# Substitutions in a helical minibinder against a RimI-like enzyme

An arginine at the end of a leucine-rich helix marked the edge of this site, where a long hydrophobic surface met a loop. The target was the ribosomal protein S18 acetylase RimI-like enzyme from Deinococcus, possibly a single domain of it, and the binder was a helical protein of 75 residues. Nothing was tested at the bench, so all structures and binding effects here are computed.

Target sequence: MTRPLIRPVRPADEARLGEIAYLTGFFGGSAERYFPDPQLFADLWMRAYFRLPDSVGFVAQVSGDVIGYIIGSVDERAYRRALVRVVVDTVLPGLLSRRYRRPLAALPYLLRSLRYPSPHVSVGEFPAHLHLNLLPTSRGLGLGDNLLQGFLQRLRERGVPGVQLSTTDENVAALGLYRKAGFSVAAAEQTQLWTPWLGRPARQLCLVRRTGG

Starting binder: SGDAKDKLDFTLLVAAQILMAIRMILMEEEEKLKQEKKEDDGSKLAEIEGELDTVRKKLKTVQDSVNFYYDIEDN

That arginine, target Arg115, hydrogen-bonded to Asn67 in the binder's second helix. The binder's first helix made most of the other contacts, running from target Leu104 and Leu107, past Val91 and Val84, to a basic patch of Arg77, Arg80 and Arg81. Each variant was built on the current lead and compared with it, beginning with the starting binder.

## Variant 1: E28N

E28N made the modelled interaction far weaker. Binder Glu28, late in the first helix, had rested against target Arg77 and formed a salt bridge with Arg81. Asparagine is shorter and neutral, so losing that charge pair may have been costly in this background. The variant could not be placed reliably on the target.

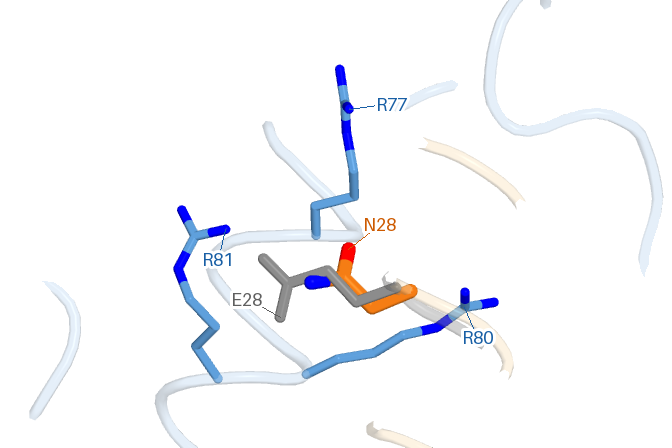
E28N is overlaid on the earlier design's pose, with the old side chain in gray, the new one in orange and target Arg77, Arg80 and Arg81 in blue. In every panel, a dashed line is a polar contact in that particular model; the description keeps to bonds found in a majority of the models.

## Variant 2: M27K and E28M

Pairing M27K with E28M brought a large predicted loss, with no dependable bound structure. Binder Met27 had leaned on target Arg80, and lysine put a positive charge there just as methionine removed the negative one next door. Both changes plausibly suited the arginine patch poorly, but their effects were not separated.

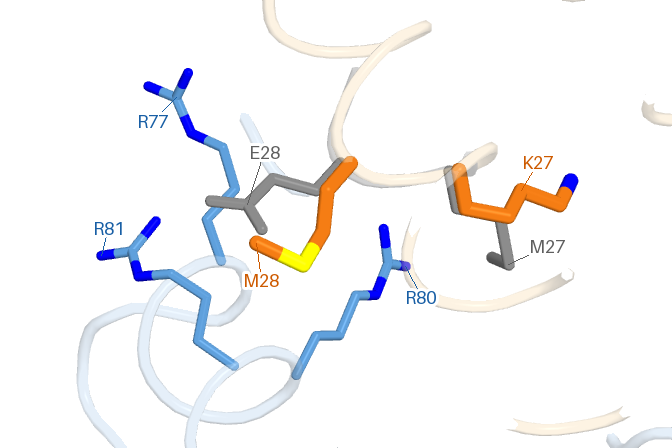
M27K and E28M are superimposed on the earlier pose beside target Arg77, Arg80 and Arg81.

## Variant 3: L13Y, A21S and E31D

With L13Y, A21S and E31D, the binder underperformed badly in silico, and its position became uncertain. Binder Leu13 had nestled among target Leu95, Pro103, Leu104 and Leu107, a nonpolar cluster that may not accommodate tyrosine's ring and hydroxyl. Serine also added polarity opposite target Val84, while aspartate shortened the reach toward target Arg77 and Val123. Any of these could have contributed.

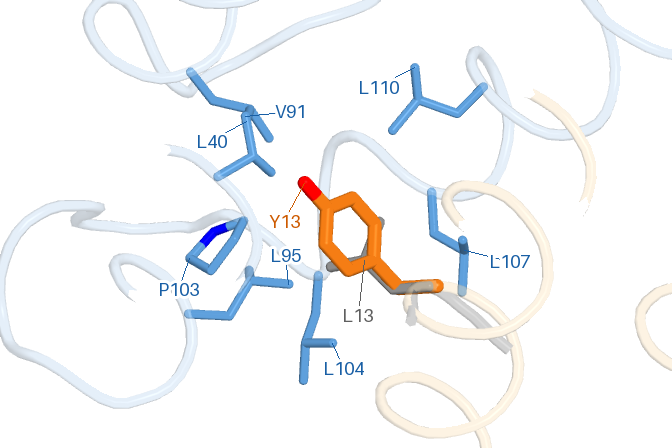
L13Y is shown among target Leu40, Val91, Leu95, Pro103, Leu104, Leu107 and Leu110.

## Variant 4: D6F, L13V and Q63W

The combination of D6F, L13V and Q63W was predicted to bind much more weakly. Binder Asp6 had touched target Leu104, and binder Gln63 had only grazed target Leu114 and Arg115. Both became bulky aromatics, while valine may have been too short to fill the space around position 13. Without a trustworthy complex, the cause remained open.

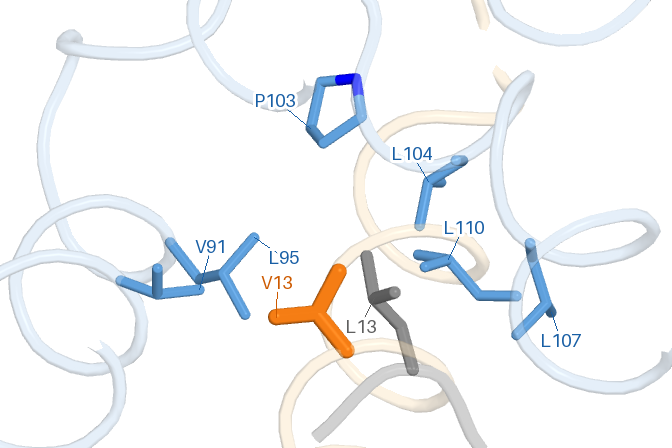
L13V is laid onto the earlier pose near target Leu95, Pro103, Leu104 and Leu107.

## Variant 5: L12A and A16G

The predicted effect of L12A with A16G was strongly negative, and no clear binding arrangement emerged. Alanine removed most of the side chain with which binder Leu12 had met target Leu107. Binder Ala16 had scarcely reached target Leu111 and Leu114, but glycine tends to destabilize helices, so both packing and helix stability may have suffered.

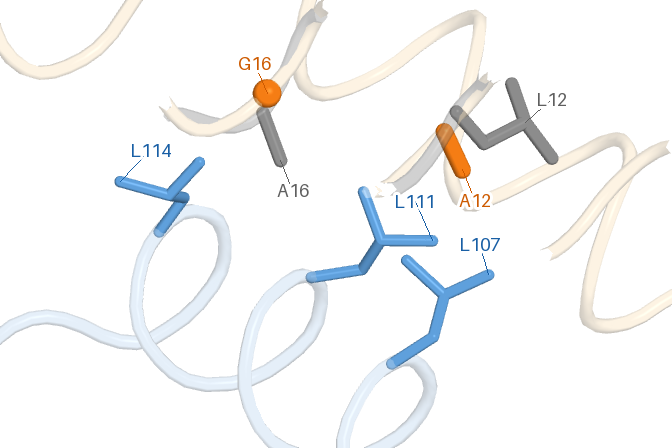
L12A and A16G are overlaid on the earlier pose with target Leu107, Leu111 and Leu114.

## Variant 6: L12I

L12I produced a large predicted gain. Binder Ile12 kept leucine's contact with target Leu107 and also reached Leu111, while binder Asp9 picked up target Leu104. Isoleucine has the same size as leucine but branches closer to the backbone, which suggests that its shape fitted better against these target leucines, about a helical turn apart. This variant became the current lead.

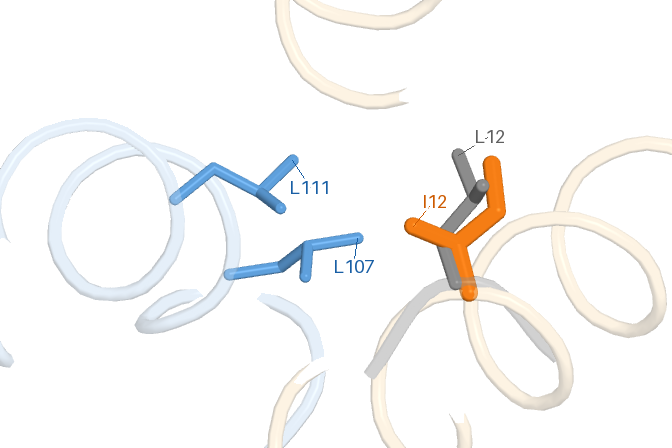
L12I is shown against target Leu107 and Leu111.

## Variant 7: E28N

On the Ile12 background, E28N again left the modelled interaction far weaker. Binder Glu28 had still touched target Arg77 and paired with Arg81, and the variant had no reliable placement. The improved packing at position 12 apparently could not compensate for the change at the basic patch.

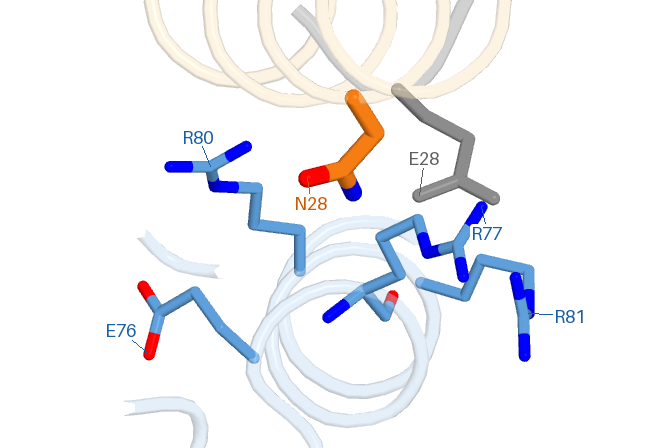
E28N is superimposed on the earlier pose beside target Glu76, Arg77, Arg80 and Arg81.

## Variant 8: D6E and M24L

Together, D6E and M24L outperformed the current lead in silico. Binder Leu24 retained methionine's contacts with target Arg80 and Val84 and added Leu83. Meanwhile, binder Glu6 only brushed target Leu104, and binder Ala21 eased away from target Val84. A snugger fit of the branched leucine was a plausible explanation, although neither substitution was tested alone. Both were carried forward.

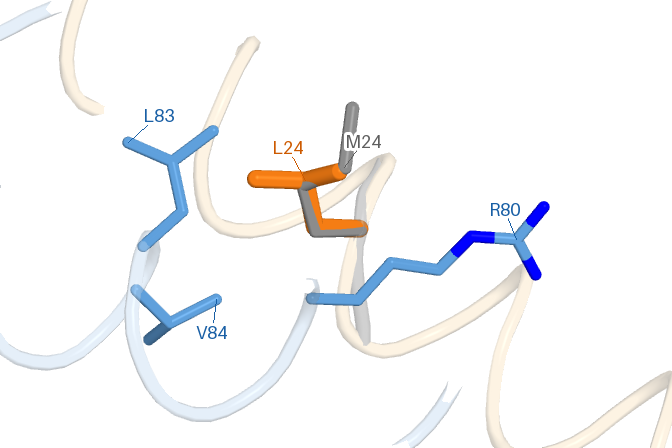
M24L appears with target Arg80, Leu83 and Val84.

## Variant 9: K32M and N75Y

K32M plus N75Y gave a predicted loss. Binder position 32 hardly reached target Arg77 with either side chain. At the binder's C-terminus, Asn75 had lacked a steady partner, whereas Tyr75 lay against target Pro108 and Leu111 and made a backbone hydrogen bond to Arg112. These added contacts did not explain the loss, and neither substitution was kept.

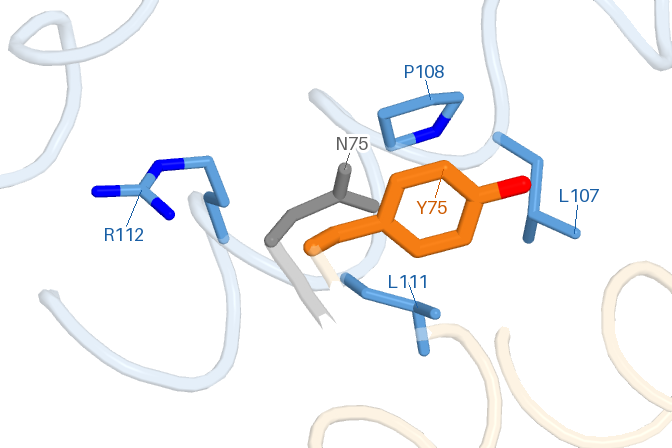
N75Y is shown near target Leu107, Pro108, Leu111 and Arg112.

## Variant 10: F10L, L13Y and I25F

Introducing F10L, L13Y and I25F weakened the modelled interaction sharply and left the bound geometry unresolved. Binder Phe10 had spanned target Leu95, Leu96 and Leu104, beside the cluster holding binder Leu13. Shrinking one side chain while enlarging the other may have spoiled their joint fit. Phenylalanine also added bulk where binder Ile25 had met target Val84, so no single substitution could be blamed.

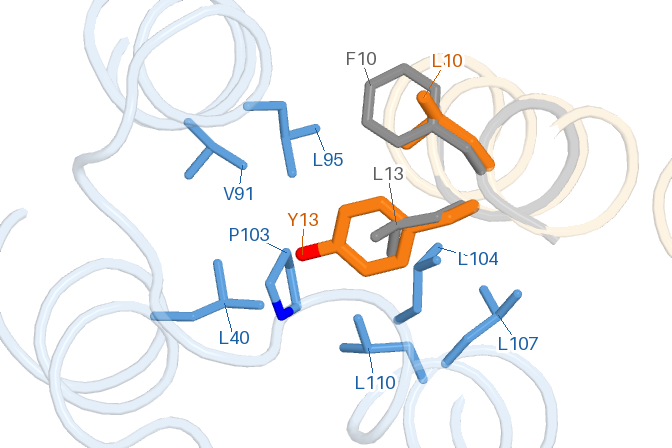
F10L and L13Y are drawn with target residues including Leu95, Pro103, Leu104 and Leu107.

## Variant 11: A16V, A21W and N75Y

For A16V, A21W and N75Y, the predicted effect was heavily negative. Binder Ala16 had lightly touched target Leu111 and Leu114, as binder Ala21 had target Val84 and Val87. A light contact need not mean spare room, particularly for tryptophan. Crowding was only a possibility, however, since the variant yielded no credible complex.

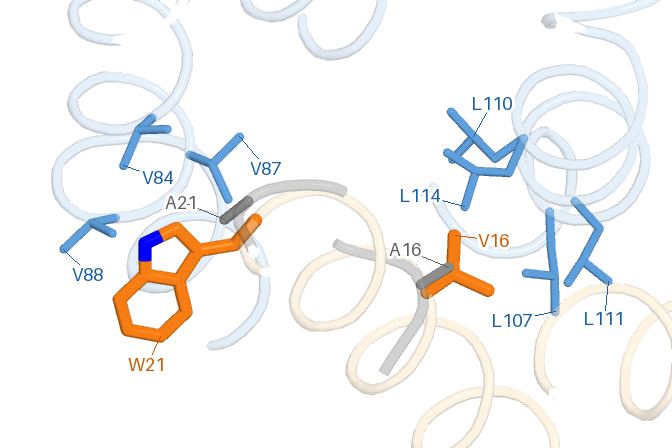
A16V and A21W appear with target residues including Val84, Val87, Leu111 and Leu114.

## Variant 12: F10I

With F10I alone, the binder was predicted to bind far more weakly. Binder Ile10 still touched target Leu104 but lost phenylalanine's contacts with Leu95 and Leu96. Hydrophobicity was evidently insufficient here, and the ring's reach probably mattered because it bridged separate helical stretches of the target. Phe10 stayed.

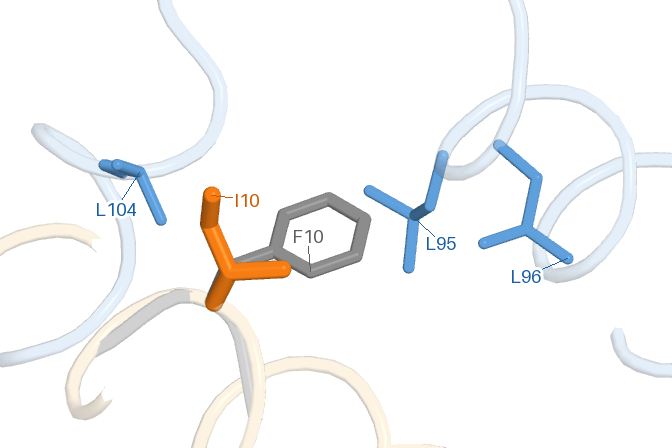
F10I is shown with target Leu95, Leu96 and Leu104.

## Variant 13: A16V and E28A

A16V with E28A underperformed by a wide margin in silico and could not be positioned with confidence. Alanine removed the salt bridge from binder Glu28 to target Arg81 and offered no polar group in exchange. Valine, less suited to helices than alanine, also added bulk near target Leu111 and Leu114. Either change might have been responsible.

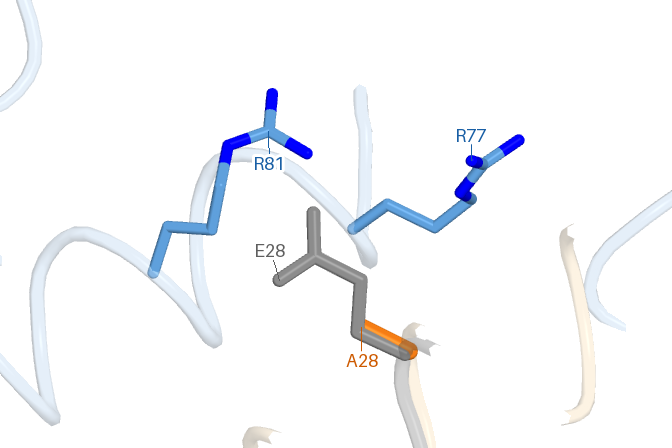
E28A is laid onto the earlier pose next to target Arg77 and Arg81.

## Variant 14: Q17L, E28N and Q63M

Combining Q17L, E28N and Q63M made the modelled interaction stronger. Binder Gln17 had touched target Val91, whereas Leu17 reached target Leu44, Val91 and Leu92, matching a nonpolar side chain to a nonpolar surface. Binder Asn28 gave up the salt bridge but hydrogen-bonded to target Arg80 and the backbone of Arg77. In the binder's second helix, Met63 settled against target Arg115.

Elsewhere, binder Glu6, Ala21 and Arg23 gained contact with target Leu104, Val84 and Pro117, respectively, while binder Phe10 lost target Leu96 and binder Ile18 lost target Leu92. E28N alone had twice caused large predicted losses, so its companions may have offset its cost or enabled its new hydrogen bonds. All three substitutions passed into the current lead.

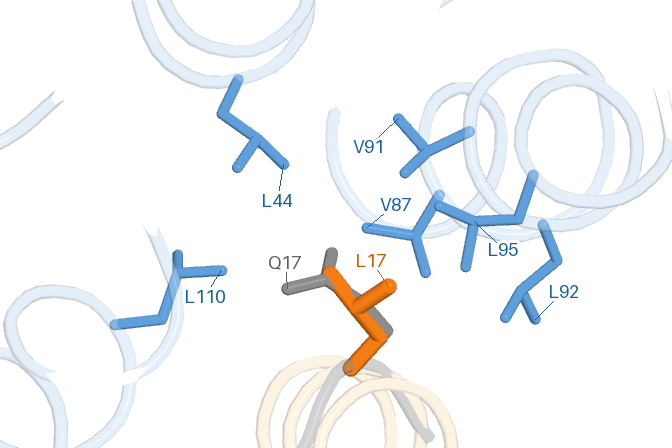
Q17L is shown among target Leu44, Val87, Val91, Leu92, Leu95 and Leu110.

## Variant 15: L17V and E73I

L17V with E73I left predicted binding essentially unchanged. Binder Val17 kept target Val91 and Leu92 and traded Leu44 for Val87 and Leu95. Binder Ile73 retained glutamate's contacts with target Leu107 and Leu111 and added Pro108. Binder Ala16, Ile18 and Ala21 also gained packing, but binder Asp9 lost target Leu104 and Leu107, and binder Ile12 lost target Leu111. These shifts may have cancelled out, and the current lead was retained.

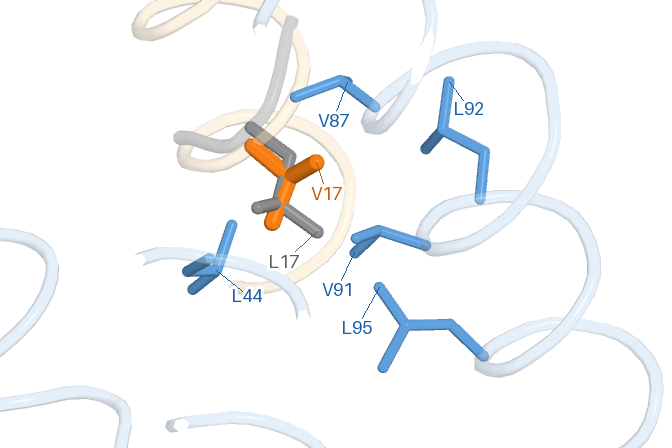
L17V is drawn with target Leu44, Val87, Val91, Leu92 and Leu95.

## The resulting design

Variant 14 was the overall best, carrying D6E, L12I, Q17L, M24L, E28N and Q63M. It was predicted to bind far more tightly than the starting binder, and its interface was modelled with confidence.

Final binder: SGDAKEKLDFTILVAALILMAIRLILMNEEEKLKQEKKEDDGSKLAEIEGELDTVRKKLKTVMDSVNFYYDIEDN

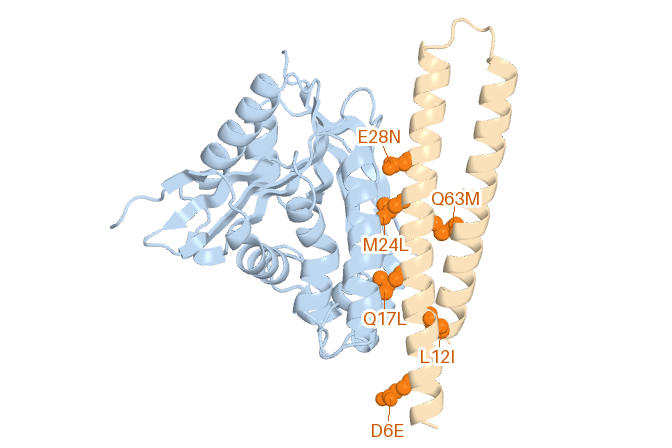
The final complex shows the target in pale blue and the binder in pale orange, with side chains that differ from the start as orange spheres.

## What this target wants from a binder

The predictions favored a closely fitted hydrophobic face on the binder's first helix. The clearest evidence supported phenylalanine at 10, bridging target Leu95 and Leu104, and isoleucine at 12, against target Leu107 and Leu111. Combined substitutions pointed less directly to leucine at 13 and 24, leucine or valine at 17, and alanine at 16 and 21.

Near the target's arginines, the predictions favored polar partners. Binder position 28 suited glutamate, or asparagine when accompanied by Leu17 and Met63. Binder Arg23, Asn67 and Tyr70 hydrogen-bonded to the target's Leu114 backbone, Arg115 and Arg112, respectively, although they were never varied.

The changes to avoid, by these predictions, were isoleucine at 10 and an unaccompanied swap of Glu28 to asparagine. Combinations that resized Leu13, replaced Ala16 or Ala21, or aimed a lysine at the basic patch also fared poorly in silico.